Researcher: The target is the phosphatase nudJ from Pseudomonadota: MKIERERPYLAIYCIVRNGDKVLMLQRSNTGYADGKWSFPAGHVDEGESLTCAASRELKEETGLDLAQSDWIFRTIMHRRTADRRIIDVFMEATNWQGRPVNTEPYKCSALEFISPANASIELVDYITPVFHSLSENVVENYLEWGWGNNND

The starting antibody Fv, numbered sequentially along each chain, is: VH: QVQLEQSGAEVKKPGSSVKVSCKASGPSFWDDSISWVRQAPGQGLEWMGRIDPERGSANYAQKFQGRVTFTADKSTATSYMELRSLKSEDTAVYYCARGADGDDFLVMVVWGLGTTVTVSS VL: DIVMTQSPLSLPVIPGEPASISCRSSQSGKMDNGLQYLDWYLQKPGQSPQLLIYLASNRFSGVPDRFSGSGSGTDFTLTISRVEAEDVGVYYCLQRQSIPSYTFGGGTKLEIK

Predicted complex (target, then binder):
């Protein structure tokens, strides 16, 4: 019998800095984690590279235009929910111009630059360690989230 | 706004099959799984399983293994639950439910209004 | 299969007073990251179920803050700090530790005295 191969979902997260602060959006009317903050993000489309997805998602959600060459890798998270395995790739913009605008007000109530040191921000749970690590000089390259000790 | 429209009530004889549809309003949703939950008269909720329309893969609660089939048609944004070899104890309201847009936790956020299936001899 | 036991089965409450509903799981659903795959639903008379709390303690969008969820491991509680008339219905817990072992509790009917 064939062993089924892992088929994770792939998501891209866009880190955009302005000084000490990082661009964040507040979820609204999505039906999950509404009122909580996250990076601009989305699933990678069929046939799309990670940097292509990063540029597309950032444009769709904020109006900012970045070339694929303007992204650098920060972190991968191997995330498990009850039913899904996801590879979350966090990419940081190296250069950007313009003013971000909330282009999707029907599912985003606010778009703001927020300090990673802000202890009172309500975040989507799994992005929390990545967001707060951005206030430090060293960021872990690989994180796991949702994996229990199931090897007993 | 995402809404789930279910097919109408059905009256069936023991031994037959029923196929209930669940259509999502709006564009096709590649990342949203559809769960099926039933409720017999006067009873609690019973999870039957889930289909991932993007992958076409389904998971069935053990009680229903071999008797139920979930399918999905992405072009019409419609999922189907077919329950075979019907018995009187299959008389219930059958709900479809799905997660939030872009939600990888698959919490049952949006529910259909239910489809009443009556199995009588 | 994981068995979910709810108590009480029926809960008559005076409006304005608190209410507490218990859900016990036959197995721990705790994952390495501390998340508890336990949700709470309300089914009002004649309606489809609606989500109240997900992952043990997170209020779903639009749910009043008088609803809160707590607990870990095998013991979970839904608390309503001040019951209102619109809160009547049947409350269900759901454990979702892993496919295909999802199970609902038997339900708790909340009614106004």
């Amino acid at each position: 019998m064939k062993i089924e191969r892992e088929r994770p979902y792939l998501a891209i997260y866009c880190i955009v800095r302005n000084g000490d602060k990082v661009l964040m959006l507040q979820r609204s009317n999505t039906g999950y984690a509404d009122g909580k903050w996250s990076f601009p993000a989305g699933h990678v489309d069929e046939g799309e590279s990670l940097t292509c997805a990063a540029s597309r998602e950032l444009k769709e959600e904020t109006g900012l235009d970045l070339a694929q060459s303007d992204w650098i890798f920060r972190t991968i998270m191997h995330r498990r929910t009850a039913d899904r395995r996801i590879i979350d790739v966090f990419m940081e913009a190296t250069n950007w111009q313009g003013r971000p605008v909330n282009t999707e007000p029907y599912k985003c109530s606010a778009l703001e630059f927020i300090s990673p040191a802000n202890a009172s921000i309500e975040l989507v749970d799994y992005i929390t360690p990545v967001f707060h690590s951005l206030s430090e000089n060293v960021v872990e390259n690989y994180l796991e989230w949702g994996w229990g000790n199931n090897n007993d | 706004q995402v809404q789930l429209e279910q097919s109408g009530a059905e009256v069936k004889k023991p031994g037959s099959s029923v196929k209930v549809s669940c259509k999502a309003s709006g564009p096709s949703f590649w990342d949203d799984s559809i769960s099926w939950v039933r409720q017999a008269p006067g009873q609690g909720l019973e999870w039957m399983g889930r289909i991932d329309p993007e992958r076409g893969s389904a998971n069935y609660a053990q009680k229903f293994q071999g008797r139920v089939t979930f399918t999905a048609d992405k072009s019409t944004a419609t999922s189907y639950m077919e329950l075979r070899s019907l018995k009187s104890e299959d008389t219930a309201v059958y709900y479809c439910a799905r997660g939030a847009d872009g939600d990888d936790f698959l919490v049952m956020v949006v529910w259909g209004l239910g489809t009443t299936v009556t199995v009588s001899s | 299969d994981i068995v979910m036991t709810q108590s009480p089965l029926s809960l008559p409450v005076i409006p304005g007073e608190p209410a507490s509903i218990s859900c016990r799981s036959s197995q721990s659903g705790k994952m390495d990251n501390g998340l508890q795959y336990l949700d709470w639903y309300l089914q009002k008379p004649g309606q489809s179920p609606q989500l109240l709390i997900y992952l043990a303690s997170n209020r779903f969008s639009g749910v009043p803050d008088r609803f809160s969820g707590s607990g870990s491991g095998t013991d979970f509680t839904l608390t309503i700090s001040r019951v209102e008339a619109e809160d009547v219905g049947v409350y269900y817990c759901l454990q979702r530790q892993s496919i295909p072992s999802y199970t609902f509790g038997g339900g708790t009917k909340l009614e106004i005295k």

Modeller: All structures and effects here come from computational prediction, not measurement.

Researcher: With heavy-chain F to P at position 105 and light-chain D to S at position 32, does the binder hold on any differently?

Modeller: Yes, its predicted hold is far weaker, and no reliable pose emerges. In the baseline, F105 rests against target Y32 and T81, while light-chain D32 only grazes target G148. Proline removes an aromatic ring and constrains the loop, making it the likelier cause.

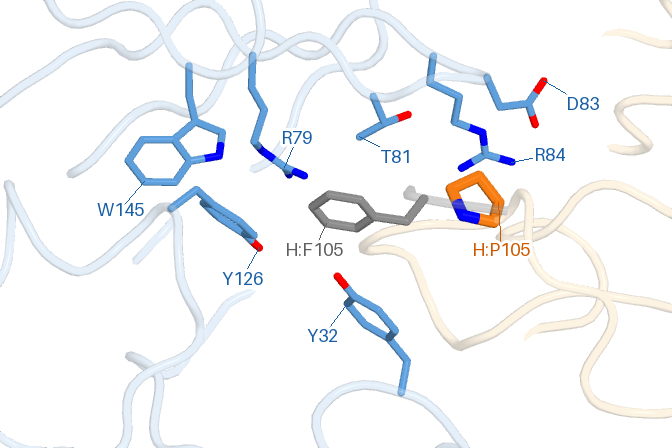
Heavy-chain F to P at position 105 near target Y32 and T81, with the old side chain gray, the new one orange and target residues blue. Only one of the repeated predictions is pictured each time, with dashes for its possible hydrogen bonds; only those that persist from model to model count as bonds in the text.

Researcher: Are heavy-chain A to R at position 100 and light-chain L to K at position 35 beneficial?

Modeller: No, they are predicted to be very detrimental, leaving the pose uncertain. A100 sits against target G31 and Y32, while L35 has no lasting contact. Both gain positive charge, which may be unwelcome at position 100, near target K107.

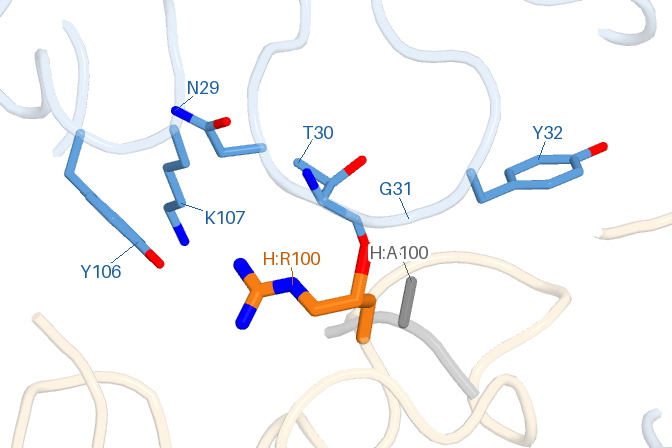
Heavy-chain A to R at position 100, with target G31, Y32 and K107.

Researcher: How would you categorise heavy-chain R to H at position 50 with light-chain N to D at position 58?

Modeller: Affinity-enhancing in the prediction, so this variant becomes the baseline. R50's salt bridge to target D83 gives way to a faint histidine contact, and light-chain Y102 settles against D83. Position 58 stays off the target. These contacts don't clearly explain the gain.

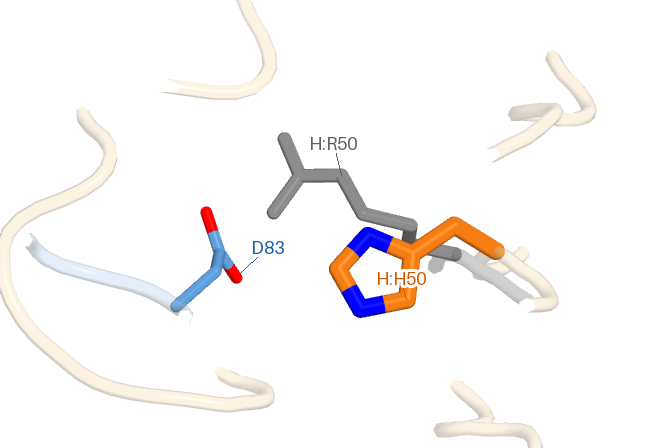
Heavy-chain R to H at position 50, with target D83.

Researcher: Is heavy-chain R to L at position 55, with heavy-chain A to L at position 100, favourable or unfavourable?

Modeller: Strongly unfavourable for predicted binding, with no dependable pose. R55 hydrogen-bonds to the backbone of target R7 and P8 and leans on Y9. Leucine cannot make those bonds, though the added bulk at position 100 could also matter.

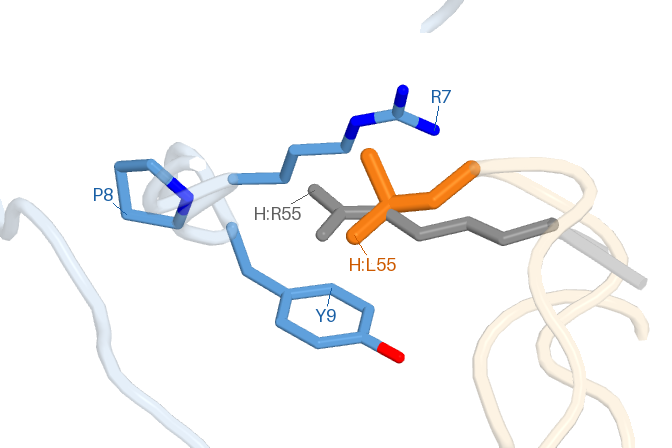
Heavy-chain R to L at position 55, with target R7, P8 and Y9.

Researcher: Does the hold change with heavy-chain R to K at position 55 and light-chain F to L at position 60?

Modeller: Yes, the modelled hold drops sharply and the binder cannot be placed reliably. Lysine keeps the charge but lacks arginine's branched hydrogen-bonding tip, and leucine removes the ring lying against target G31. Either loss could be responsible.

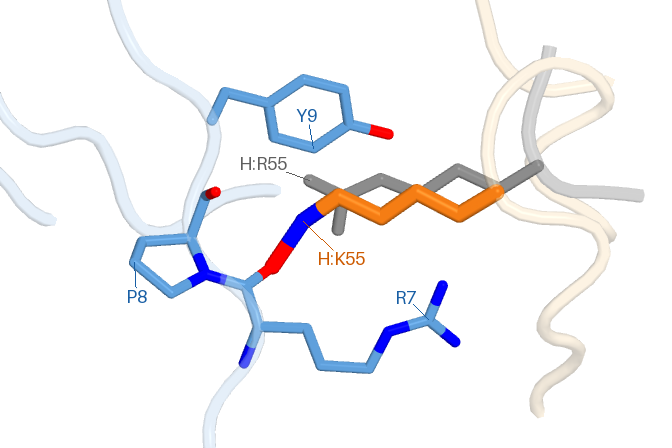
Heavy-chain R to K at position 55, with target R7, P8 and Y9.

Researcher: Would heavy-chain E to Y at position 54 and light-chain N to D at position 33 benefit engagement?

Modeller: Yes, they are predicted to be beneficial, and both carry forward. E54 has no stable contact, whereas tyrosine lies against target D45 and E46 and hydrogen-bonds to E46's backbone. A neutral ring plausibly suits that acidic patch better. Light-chain D33 stays against target G146 but lets go of W145.

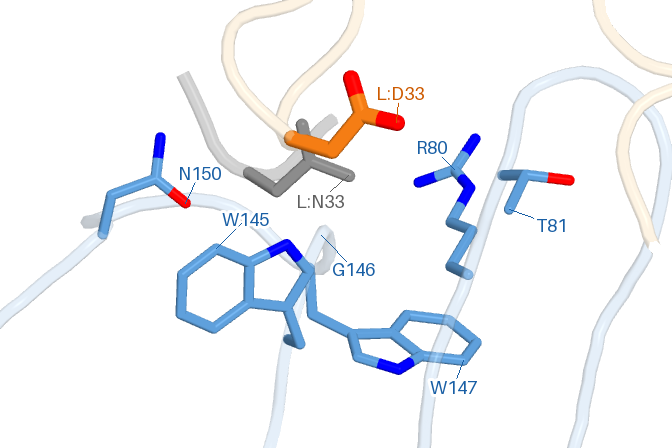
Light-chain N to D at position 33, with target R80, W145 and G146.

Researcher: Which category fits heavy-chain D to N at position 52 with heavy-chain D to F at position 104?

Modeller: Severely affinity-reducing in the prediction, with no credible pose. D52 hydrogen-bonds to target Y9. D104 forms salt bridges with target R79 and R84 and hydrogen-bonds to H43 and T81. Stripping charge from beside those arginines, with no acid taking over, may be costly, but the mutations aren't separated.

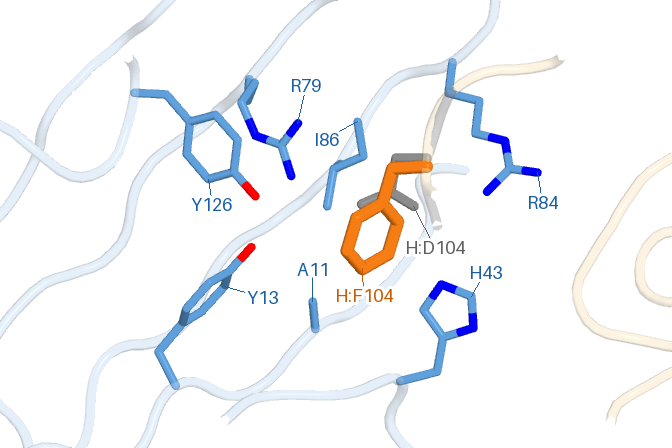
Heavy-chain D to F at position 104, with target H43, R79 and R84.

Researcher: Are heavy-chain A to L at position 100 and light-chain M to F at position 31 favourable or unfavourable?

Modeller: Favourable for computed binding, giving a new baseline. A100 only brushes target T30, while leucine reaches N29 and T30. M31 contacts target A82, while phenylalanine spans R80, T81 and A82. Both seem to cover more surface, and leucine at 100 is evidently acceptable here.

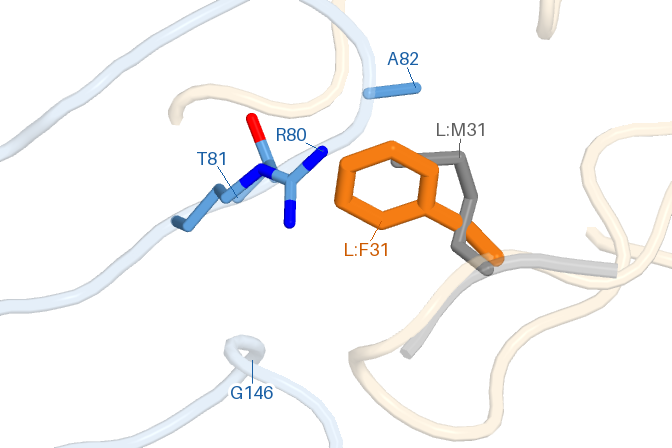
Light-chain M to F at position 31, with target R80, T81 and A82.

Researcher: Do light-chain D to S at position 33 and light-chain Y to I at position 102 alter the hold?

Modeller: Yes, the predicted hold falls steeply and the pose becomes unreliable. D33 makes only glancing contacts, including target R80 and G146. Y102 both presses against and hydrogen-bonds to target D83, so isoleucine's lack of a hydroxyl is the more obvious suspect.

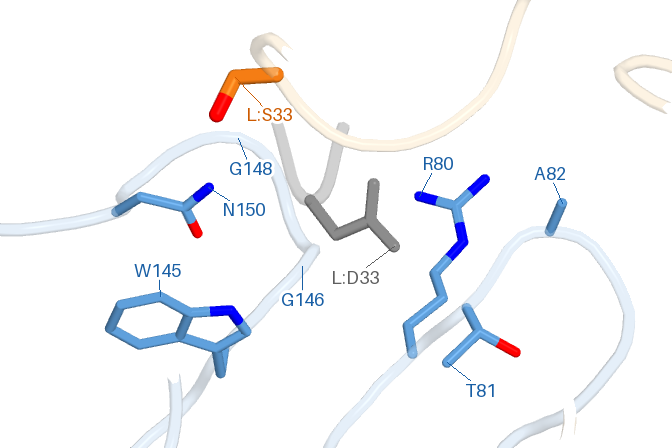
Light-chain D to S at position 33, laid onto the baseline's pose, with target R80, W145 and G146.

Researcher: Can heavy-chain S to G at position 33 with light-chain F to L at position 31 be called beneficial?

Modeller: No, the pair is predicted to be highly detrimental. Position 33 skims target R84 either way, but leucine at 31 keeps only target A82, losing R80 and T81. That stretch seems to favor a broad ring, although glycine might also loosen its own loop.

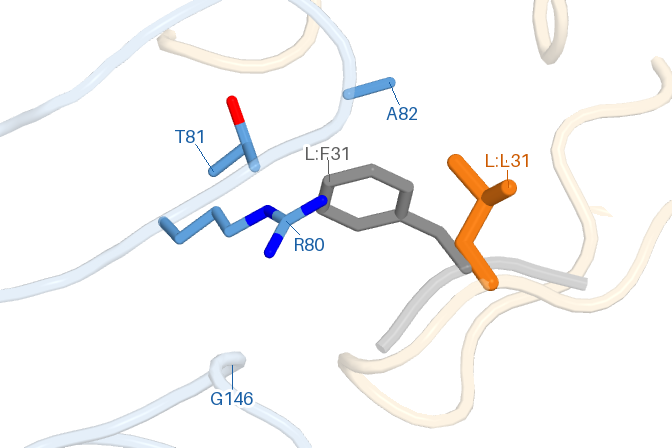
Light-chain F to L at position 31, with target R80, T81 and A82.

Researcher: How do you classify heavy-chain D to Q at position 101 with light-chain D to N at position 32?

Modeller: As affinity-reducing in the model. D101 forms salt bridges with target R27 and K107, whereas glutamine only grazes K107. Light-chain N32 stays against target W147 and G148 but gives up the salt bridge to R80 and a backbone hydrogen bond to G148. Lost charge pairing is a plausible cause, though its share at each site is unknown.

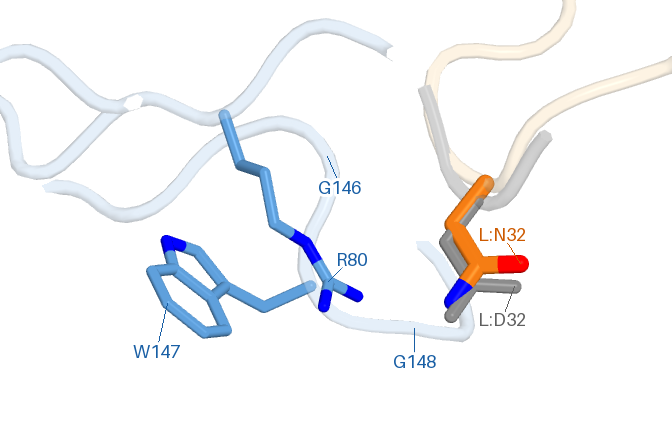
Light-chain D to N at position 32, with target R80, W147 and G148.

Researcher: Is light-chain D to Y at position 32, with light-chain F to Y at position 60, favourable or unfavourable?

Modeller: Unfavourable for predicted binding. Tyrosine at 32 lies along target R80 and G146 to G148, without the salt bridge or backbone hydrogen bond. Y60 adds target N29 to its G31 contact. Elsewhere, heavy-chain L106 and light-chain Y102 stop pressing against target R84 and D83, so the extra bulk may shift the fit.

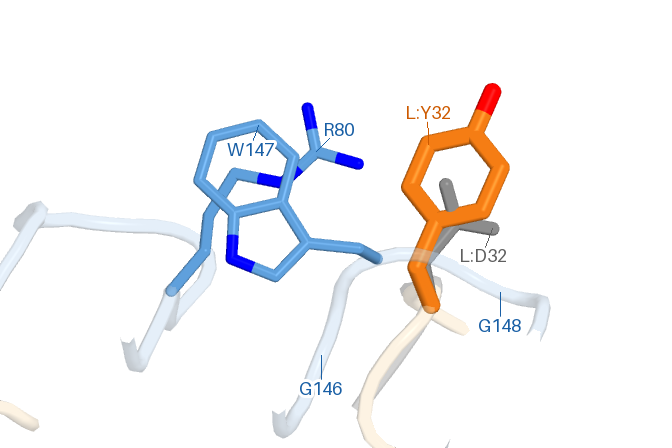
Light-chain D to Y at position 32, with target R80, G146, W147 and G148.

Researcher: Does the binder hold differently with heavy-chain G to W at position 102 and heavy-chain D to A at position 104?

Modeller: Yes, it is predicted to hold better, and this becomes the baseline. Glycine only brushes target H43, while tryptophan nestles among A11, Y13, A41, G42 and H43 and hydrogen-bonds to A41's backbone. A104 lies against target T30, and heavy-chain D103 takes over D104's salt bridges to target R79 and R84, also hydrogen-bonding to Y126. The loop apparently rearranges to fill a pocket while preserving the charge pairing.

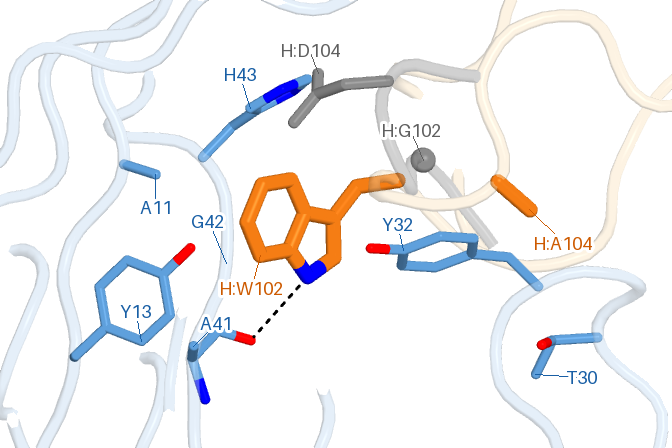
Heavy-chain G to W at position 102 and D to A at position 104, with target Y13, T30, A41 and H43.

Researcher: Do heavy-chain R to L at position 55 and heavy-chain L to I at position 106 benefit engagement?

Modeller: No, they are predicted to be detrimental. Leucine at 55 still contacts target Y9 but loses the hydrogen bonds to it and R7's backbone, and heavy-chain D103 loses its salt bridge to target R84. Position 106 has no lasting contact either way, which points tentatively to the arginine.

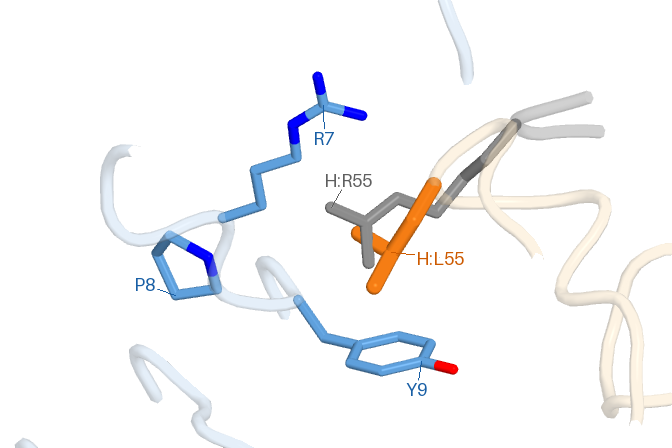
Heavy-chain R to L at position 55, with target R7, P8 and Y9.

Researcher: Which category fits heavy-chain S to G at position 28 with light-chain D to S at position 32?

Modeller: Roughly affinity-neutral in the prediction, so the baseline stays. Position 28 skims target Y106 either way. S32 trades the salt bridge with target R80 for a hydrogen bond to G146's backbone, suggesting that this charge is dispensable here.

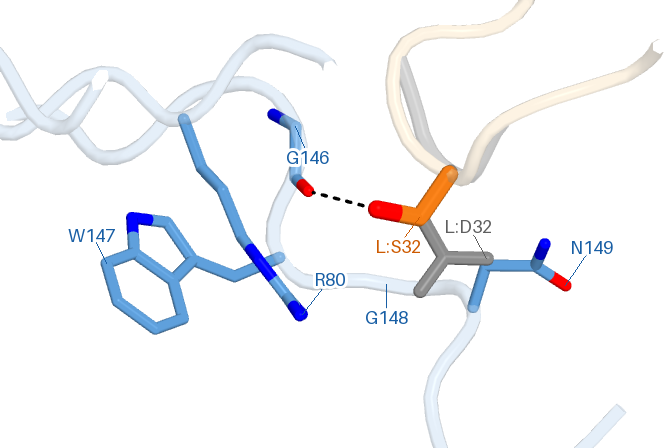
Light-chain D to S at position 32, with target R80 and G146.

Researcher: Which design is best overall?

Modeller: The variant that introduces heavy-chain W102 and A104. It also carries heavy-chain H50, Y54 and L100 and light-chain F31, D33 and D58, and is predicted to bind far better than the start: VH: QVQLEQSGAEVKKPGSSVKVSCKASGPSFWDDSISWVRQAPGQGLEWMGHIDPYRGSANYAQKFQGRVTFTADKSTATSYMELRSLKSEDTAVYYCARGLDWDAFLVMVVWGLGTTVTVSS VL: DIVMTQSPLSLPVIPGEPASISCRSSQSGKFDDGLQYLDWYLQKPGQSPQLLIYLASDRFSGVPDRFSGSGSGTDFTLTISRVEAEDVGVYYCLQRQSIPSYTFGGGTKLEIK

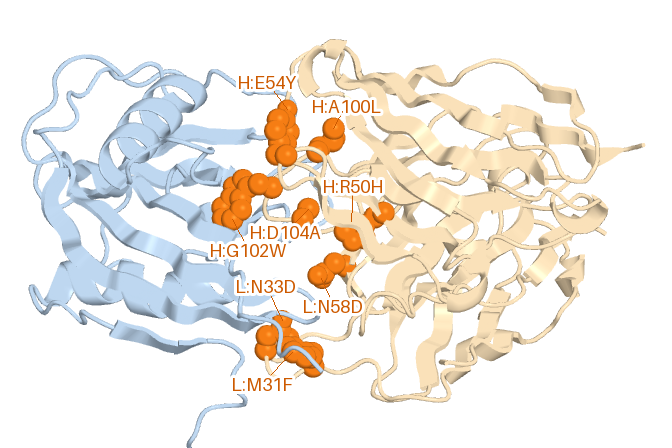
The final complex, with the target pale blue, the binder pale orange and side chains that differ from the start as orange spheres.

Researcher: What does this target want from a binder?

Modeller: The predictions favor a heavy-chain CDR3 combining rings and acids: W102 in the pocket by target Y13 and H43, F105 against target Y9, D83 and R84, D101 paired with target R27 and K107, and an aspartate facing target R79 and R84. Around it, they favor heavy-chain R55 bonding to target R7 and Y9, light-chain F31 across target R80 to A82, and light-chain Y102 at target D83.

They disfavor shrinking those rings, replacing R55, leaving the target's basic residues around CDR3 without acidic partners, or putting proline at heavy-chain 105 or arginine at heavy-chain 100. Every mutation comes paired with another, so these single-position preferences remain inferences.